Nanobody mutations against a helical face of RelE2

The site on RelE2, a toxin from Methylobacterium, poses a mixed chemical problem. Its helices display leucines and alanines among acidic, basic and amide side chains, and a neighboring strand offers backbone hydrogen bonds. A binder has to cover the nonpolar surface while finding partners for the polar groups it takes away from water.

Target sequence: MKLRFTRQALRQLDAVLAYIAERNPQGAPQVQAQIQTVTDLLRRYPQAGQVTTRPGIRRVVVVPDPYAVTYRIGPGEIVIRSVRHTARRPLA

Starting nanobody (VHH): QVQLVESGGALVQPGGSLRLSCAASGFTVSEANMRWYRQAPGKEREWVAGIYWIPDQTSYEDSVEGRFTISRDDARNTVYLQMNSLKPEDTAVYYCTKSRYSSDDYEYGDYWGQGTQVTVSS

The predicted pose of the binder on its target:
Amino acid sequence: MKLRFTRQALRQLDAVLAYIAERNPQGAPQVQAQIQTVTDLLRRYPQAGQVTTRPGIRRVVVVPDPYAVTYRIGPGEIVIRSVRHTARRPLA
Amino acid sequence: QVQLVESGGALVQPGGSLRLSCAASGFTVSEANMRWYRQAPGKEREWVAGIYWIPDQTSYEDSVEGRFTISRDDARNTVYLQMNSLKPEDTAVYYCTKSRYSSDDYEYGDYWGQGTQVTVSS
């Protein structure tokens, strides 16, 4: 099944990797590999993600580094809409 | 040791085509986030296109989408930029870049080639 990222999702992915690399350089390659694993999973099992409150939007949490990937299933393709850190900045 | 060598820049007429090459060594291009940037005289460097380690993920600046295609050849460890329907405003030095994510050193966009000159003149 075809899979693509929106432009915003790619910018968010870049920001996540840059943030991690700045604070934990060894963590960025691990997140890169985890994102590839999640995209491979979604190509085979598009409905693996949890349904969200937004119609048509599903969400997968990437472990052990808690990043959330949200996506929509379209005709013949999966569209990744966001990549965000789930526990980012627990401050005000 | 990471090295990036761009080639293929030339003088070409408007409407023409060129293919730029970025030969990489010291890492595997299919495992990296690879990008093309360009800089026209007196202007800031601007992003043109990117290709990701995630299969089939490419992205383009709006002004080049539909005209330029980024690709890679894993067997040759080389990234390409196919430029079609060239316009005078595409005149610039084109740079190939690699983002670094290793534990040894993180310097986003720090691995740059020396650039290749593309000139589109009527």

All structures and binding outcomes here come from computation, and none has been measured. Each round mutates the template, meaning the best design so far, and is judged against it. Mutations always belong to the binder.

In the starting model, binder N33, R35 and Y52 converge on target D14, while binder W53 and Y101 lie against target L17. Binder Q57 hydrogen-bonds to the strand backbone at target L3 and F5, and framework residues D62 and E65 form salt bridges with target R7.

Round 1 tries N33L+Y101F and gives a predicted loss. In the template, N33 in CDR1 hydrogen-bonds to target D14, and Y101 in CDR3 rests on target L17 and A28. Leucine cannot make that hydrogen bond, while phenylalanine keeps the ring but drops the hydroxyl. The variant cannot be placed reliably, so the cost of removing either polar group is only an inference.

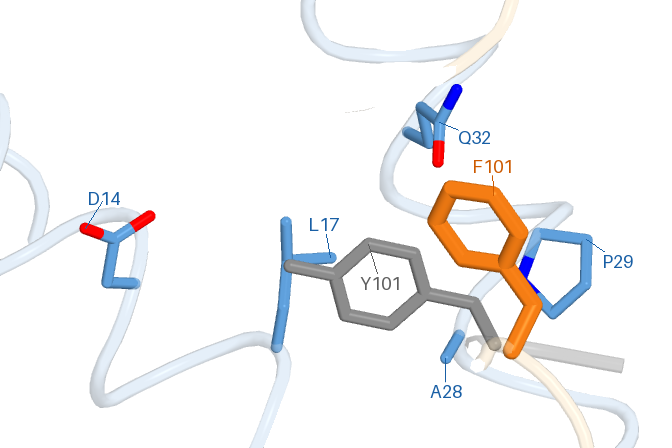
Y101F overlaid on the template pose near target D14, L17 and A28, with the old side chain gray, the new one orange and target residues blue. Here and below, any dashes link polar atoms that lie close in one sampled model; some don't hold up in repeat predictions, and the text doesn't count them.

In round 2, Y52R+Y101A leads to a predicted loss. Y52 in CDR2 covers target L10 and L13 and hydrogen-bonds to D14. Arginine could pair with the aspartate but is a poor match for the leucines, and alanine at 101 gives up a whole ring. No dependable pose emerges, though reduced nonpolar packing is a plausible cause.

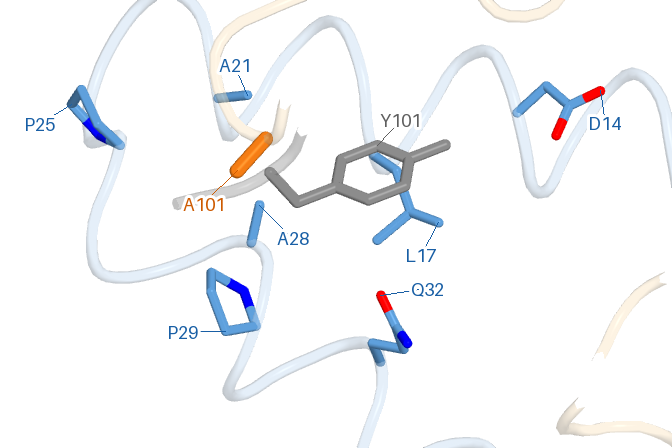
Y101A overlaid on the template pose beside target L17, A21 and A28.

Round 3 pairs Y101F+Y106V, and the prediction is a loss. Y106, also in CDR3, has no lasting target contact in this template, and the variant's placement is uncertain. The hydroxyl at 101 may matter, or a branched valine may reshape the loop; the contacts do not decide between them.

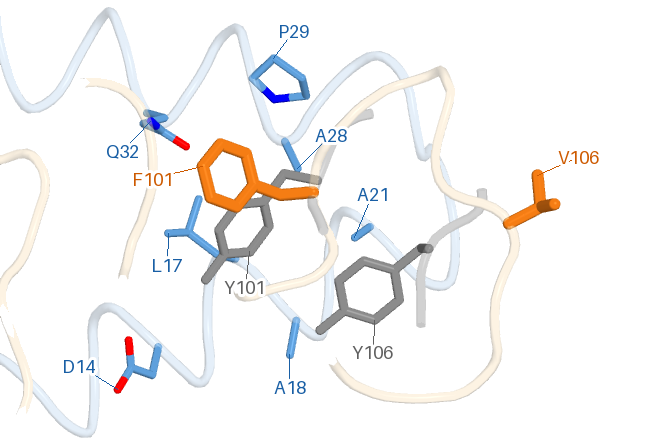
Y101F+Y106V superimposed on the template pose, with target D14, L17 and A28.

W53Q+Y108H, in round 4, is a predicted loss. W53 in CDR2 spreads over target L13, L17 and Q32 and hydrogen-bonds to the Q32 backbone, whereas Y108 in CDR3 makes no consistent contact. Glutamine can donate a hydrogen bond but offers little surface to leucines. That suggests a cost at 53, though the variant has no trustworthy pose to confirm it.

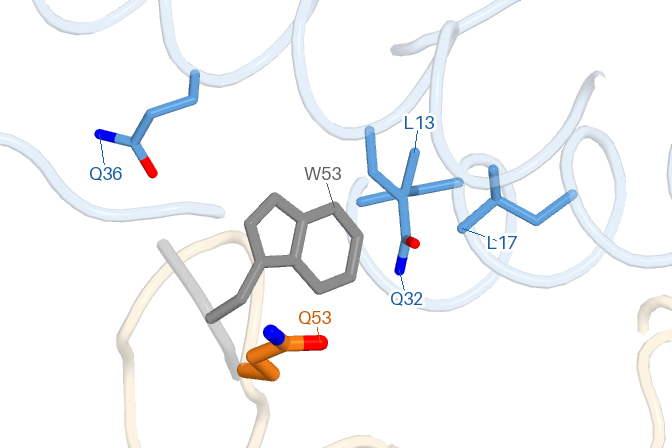
W53Q beside target L13, L17, Q32 and Q36.

Round 5 brings T58K+Y101W, with a predicted loss. T58 in CDR2 only grazes target L10. Tryptophan at 101 puts a larger ring where tyrosine meets target L17 and A28, and may fit less well. The model does not settle on a pose, and neither mutation is tested alone.

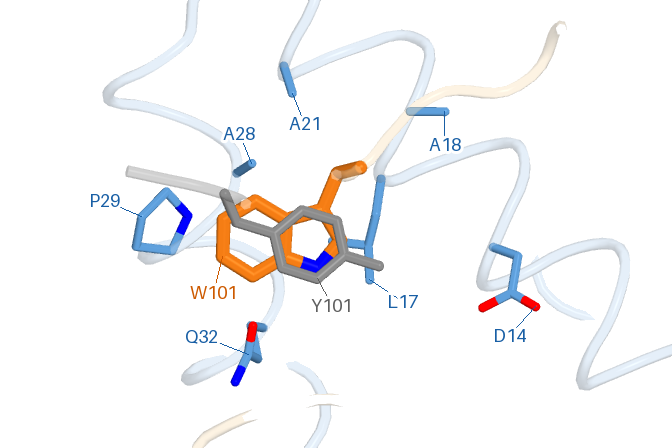
Y101W overlaid on the template pose near target L17, A18 and A28.

For T58K+S99G in round 6, a loss is predicted. S99 in CDR3 has no stable target contact, and the variant has no reliable placement, so contacts explain little. Glycine allows more backbone motion and might loosen the loop that presents binder Y101.

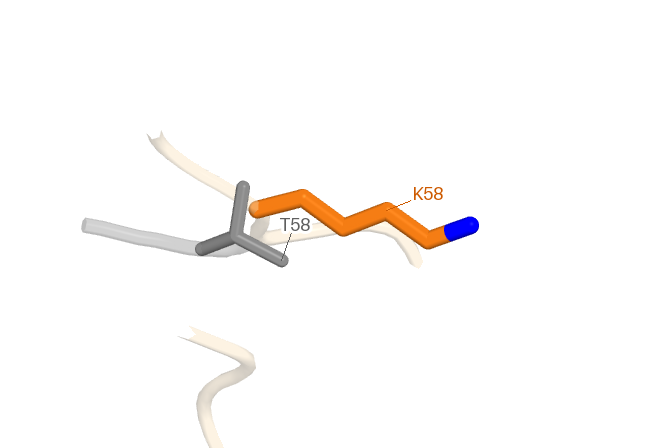
T58K, with no target residue near enough to draw.

Round 7 tests Y101V+Y106D and returns a predicted loss, leaving the starting design as the template. Valine has less reach than tyrosine toward target L17 and A28, and aspartate adds charge to an already acidic CDR3. Either could hurt, but the bound arrangement is too uncertain to tell.

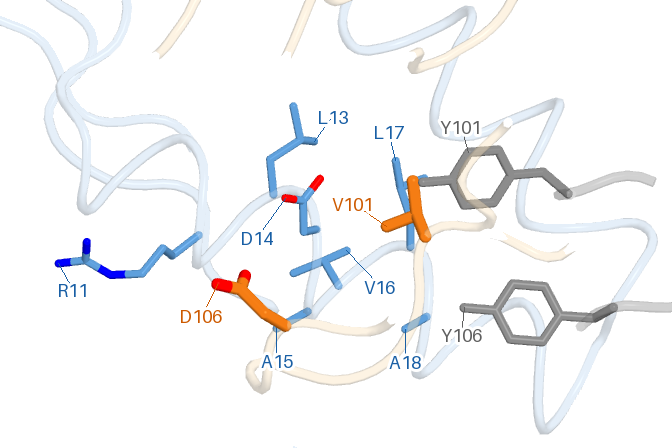
Y101V+Y106D superimposed on the template pose, with target R11, D14 and L17.

In round 8, E31S+S102G gives a predicted gain and becomes the template. Position 31 in CDR1 hydrogen-bonds to target Q32 through its own backbone both before and after, and position 102 in CDR3 has no persistent contact in either form. Binder W53 even loses its bond to the target Q32 backbone. The contacts do not explain the gain, which might reflect the removed charge or an easier turn in CDR3.

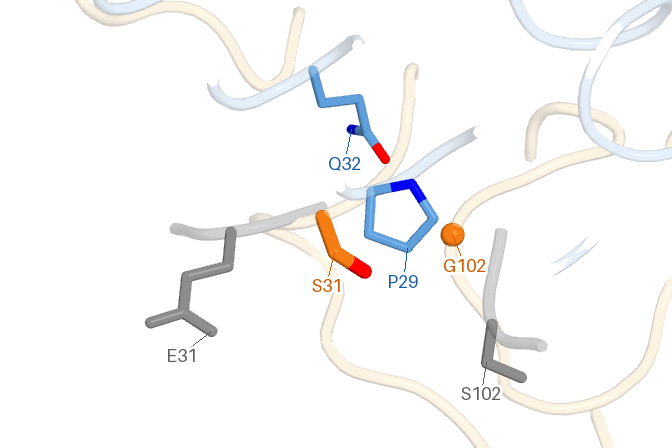
E31S+S102G with target P29 and Q32.

Round 9 introduces P55D+T58K for a predicted gain, and both are carried forward. P55 in CDR2 only skims target Q36 and R43, whereas aspartate hydrogen-bonds to Q36 and forms a salt bridge with R43. Nearby, binder I54 gains packing against target Q36, and binder Q57 against target L10. Position 58 has no steady contact before or after. A carboxylate facing an amide and an arginine is the likelier explanation, although the pairing does not isolate it.

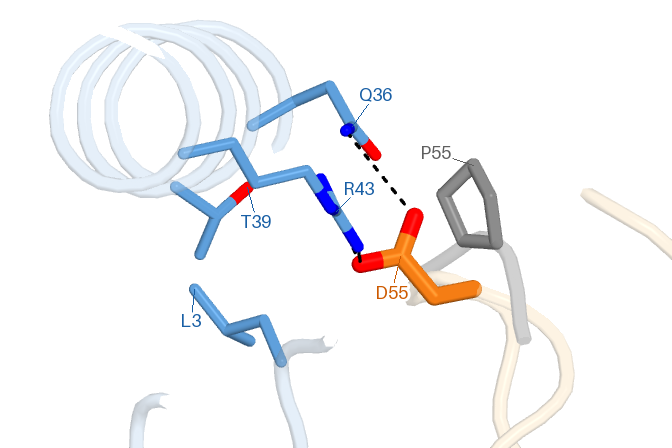
P55D among target Q36, T39 and R43.

S59E+Y101K, in round 10, produces a large predicted loss. In the current template, S59 in CDR2 brushes target R7 and L10, while Y101 hydrogen-bonds to target D14 and lies against D14, L17 and Q32. The new charges look complementary to target R7 and D14, yet no convincing pose results. Lysine probably cannot replace a ring that supplies both packing and a positioned hydroxyl, and the glutamate may add its own cost.

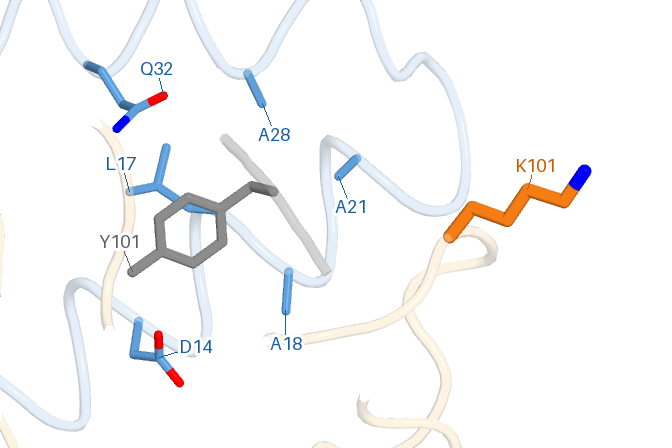
Y101K overlaid on the template pose near target D14, L17 and Q32.

Round 11 tries N33R+Y52R, and the predicted loss is large. Binder N33 bonds to target D14, and binder Y52 now rests on target L10. Since D14 already pairs with binder R35 in the starting model, two more arginines may crowd the site and repel one another. This remains a guess because the variant cannot be placed with confidence.

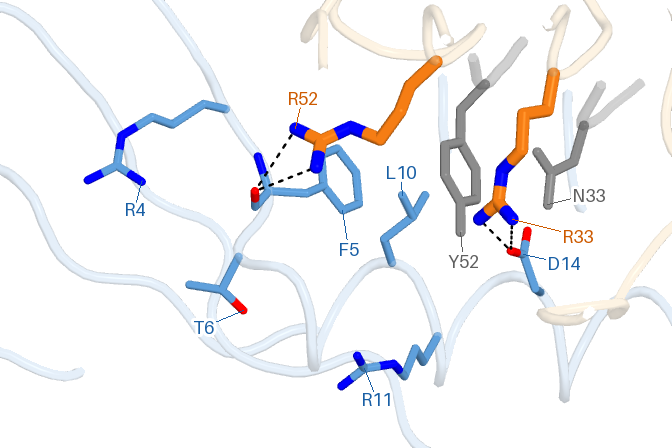
N33R+Y52R near target L10, R11 and D14.

With D55S+D56G in round 12 comes a predicted loss. Serine at 55 touches target F5 in place of the bonds to Q36 and R43, and position 56 makes no regular contact either way. The pose shifts: binder I54 reaches target T39, and binder Y101 reaches target A21 and A28. However, binder W53 leaves target I35, binder Q57 loses its bond to target L3, and binder D62 parts from target R7. This fits the idea that the aspartate at 55 helps anchor the pose, though glycine at 56 may also loosen CDR2.

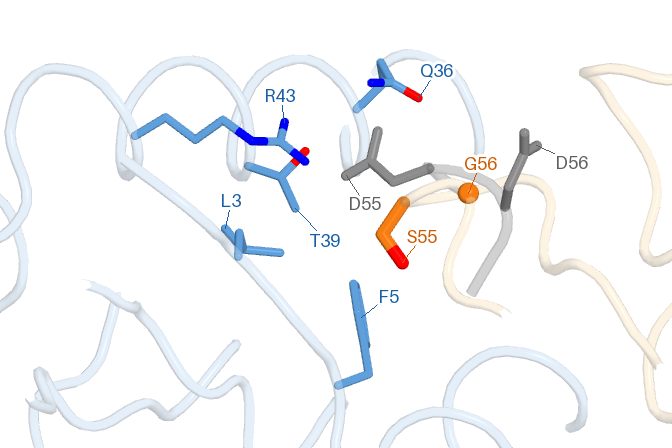
D55S+D56G with target F5, Q36 and R43.

Round 13 makes S31N+Y106N, a predicted gain that becomes the template. Position 31 keeps its backbone bond to target Q32. Y106 by now touches target P25; asparagine retains that contact, adds P29 and hydrogen-bonds to Q26. Binder N33 also gains packing on target D14, and binder Y108 on target A21. A compact amide seems to suit this stretch of prolines and glutamine, perhaps letting CDR3 sit closer, but N31 may share the credit.

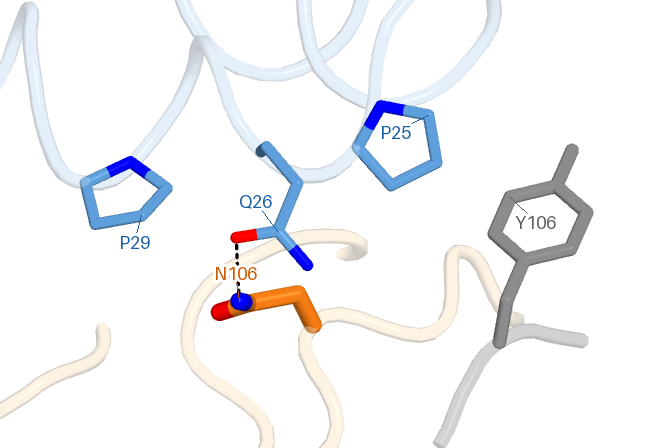
Y106N near target P25, Q26 and P29, with the old binder overlaid on the new pose.

In round 14, S99G+Y108F results in a large predicted loss. In the template, S99 lightly touches target D14, and Y108 lies on target A21 and E22. Both mutations remove a hydroxyl near an acidic residue, and the variant lacks a credible pose. S99G has now appeared in two losses, consistent with a role for serine in shaping the loop, but never by itself.

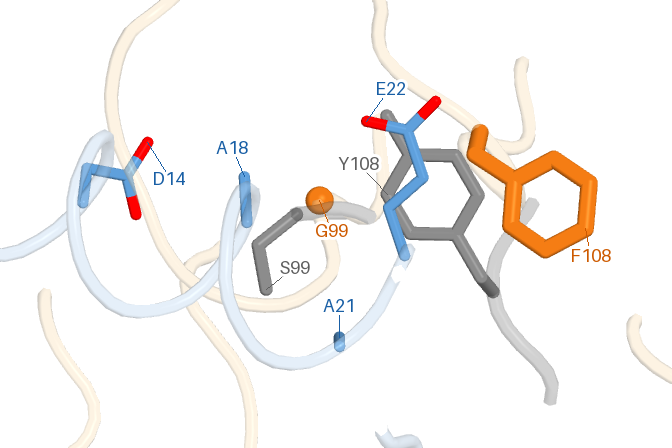
S99G+Y108F superimposed on the template pose, with target D14, A21 and E22.

Round 15 restores two starting residues through N31E+N106Y, at a large predicted loss. The fit of binder N106 against target P25, Q26 and P29 is presumably forfeited, though the new placement is unresolved. Glutamate at 31 can make the backbone bond to target Q32, as the starting model shows, so any cost there more likely comes from its side chain. The result agrees with rounds 8 and 13.

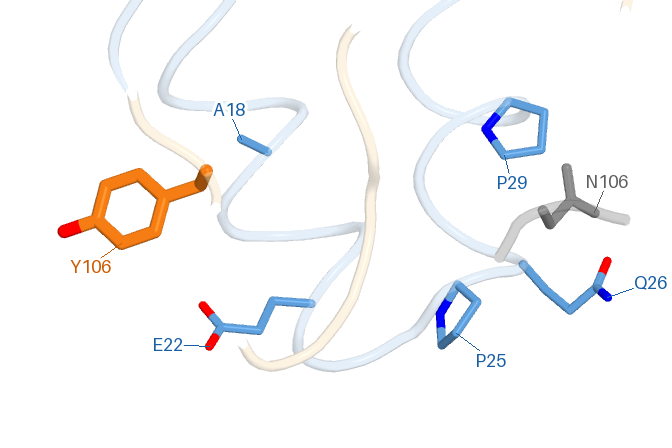
N106Y overlaid on the template pose beside target P25, Q26 and P29.

W53V+Y101W follows in round 16 and shows a large predicted loss. W53 spans target L13, L17, Q32 and I35, of which valine keeps only Q32. Tryptophan at 101 covers target D14, L17, A18 and A21, but lacks tyrosine's hydrogen bond to D14 and its contact with Q32. Binder I54 picks up target L13, while binder N31 loses its bond to target Q32 and binder N106 leaves target P25. Extra bulk in CDR3 apparently cannot make up for the lost packing and hydrogen bonds.

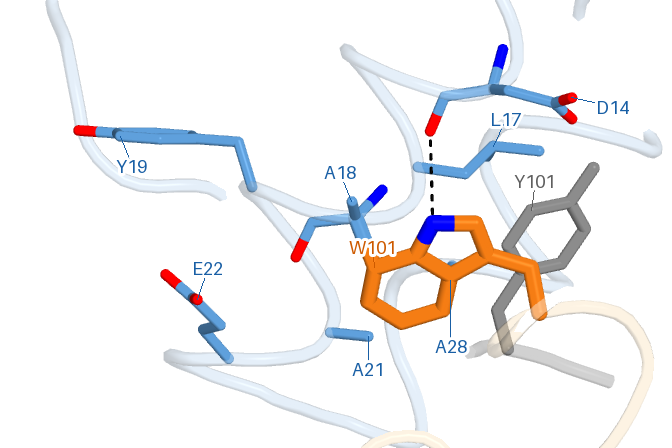
Y101W against target D14, L17, A18 and A21.

Round 17 combines N106D+Y108W, and a large loss is predicted. Binder N106 contacts target P25, Q26 and P29, and binder Y108 contacts target A21 and E22, but neither replacement holds on to the target. Aspartate trades a hydrogen-bond donor for a charge, and tryptophan needs more room. Either could displace this part of CDR3.

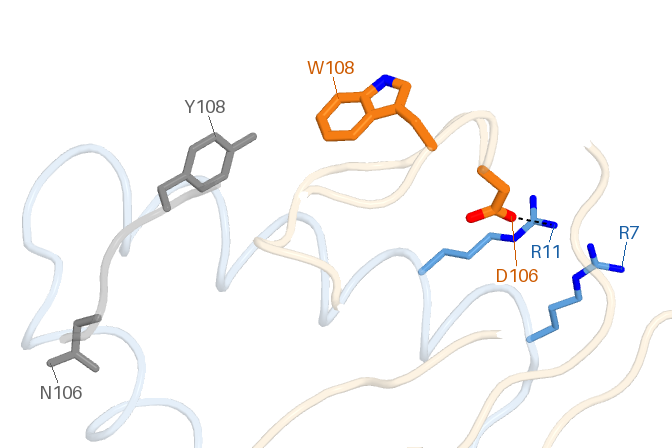
N106D+Y108W with target R7 and R11, the old binder overlaid on the new pose.

The best design is the template from round 13, which carries E31N+P55D+T58K+S102G+Y106N relative to the start. It represents a large predicted gain overall, and its interface is modelled with moderate confidence.

Final sequence: QVQLVESGGALVQPGGSLRLSCAASGFTVSNANMRWYRQAPGKEREWVAGIYWIDDQKSYEDSVEGRFTISRDDARNTVYLQMNSLKPEDTAVYYCTKSRYGSDDNEYGDYWGQGTQVTVSS

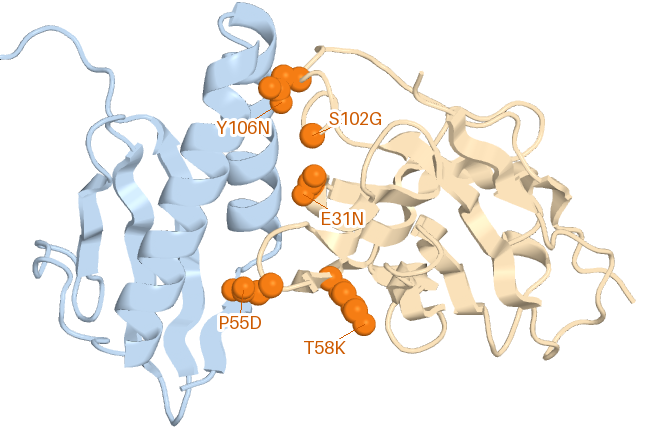
The final complex, with the target pale blue, the binder pale orange and side chains that differ from the start as orange spheres.

The predictions favor a binder that meets target D14 with polar partners and covers the adjacent nonpolar surface with aromatic rings. Binder N33, R35 and Y101 serve the aspartate, while binder Y52, W53 and Y101 together cover target L10, L13, L17 and I35. Binder I54 and Q57 engage the strand around target F5, and framework Y60 and D62 hold target R7, though these four and R35 are untested by mutation.

At the edges, the favored design has aspartate at binder 55 facing target Q36 and R43, despite a possible repulsion from nearby target D40. It has a small neutral amide at binder 106 for target P25, Q26 and P29, and tyrosine at binder 108 for target A21 and E22. Binder position 31 bonds through its backbone, and the improved designs carry a neutral polar residue there.

The predictions argue against shrinking binder W53, crowding target D14 with arginines, placing glycine at binder 99, or replacing binder Y101, where phenylalanine, alanine, valine, lysine and tryptophan all accompany losses. Every round changes two residues, so each single-position preference is an inference.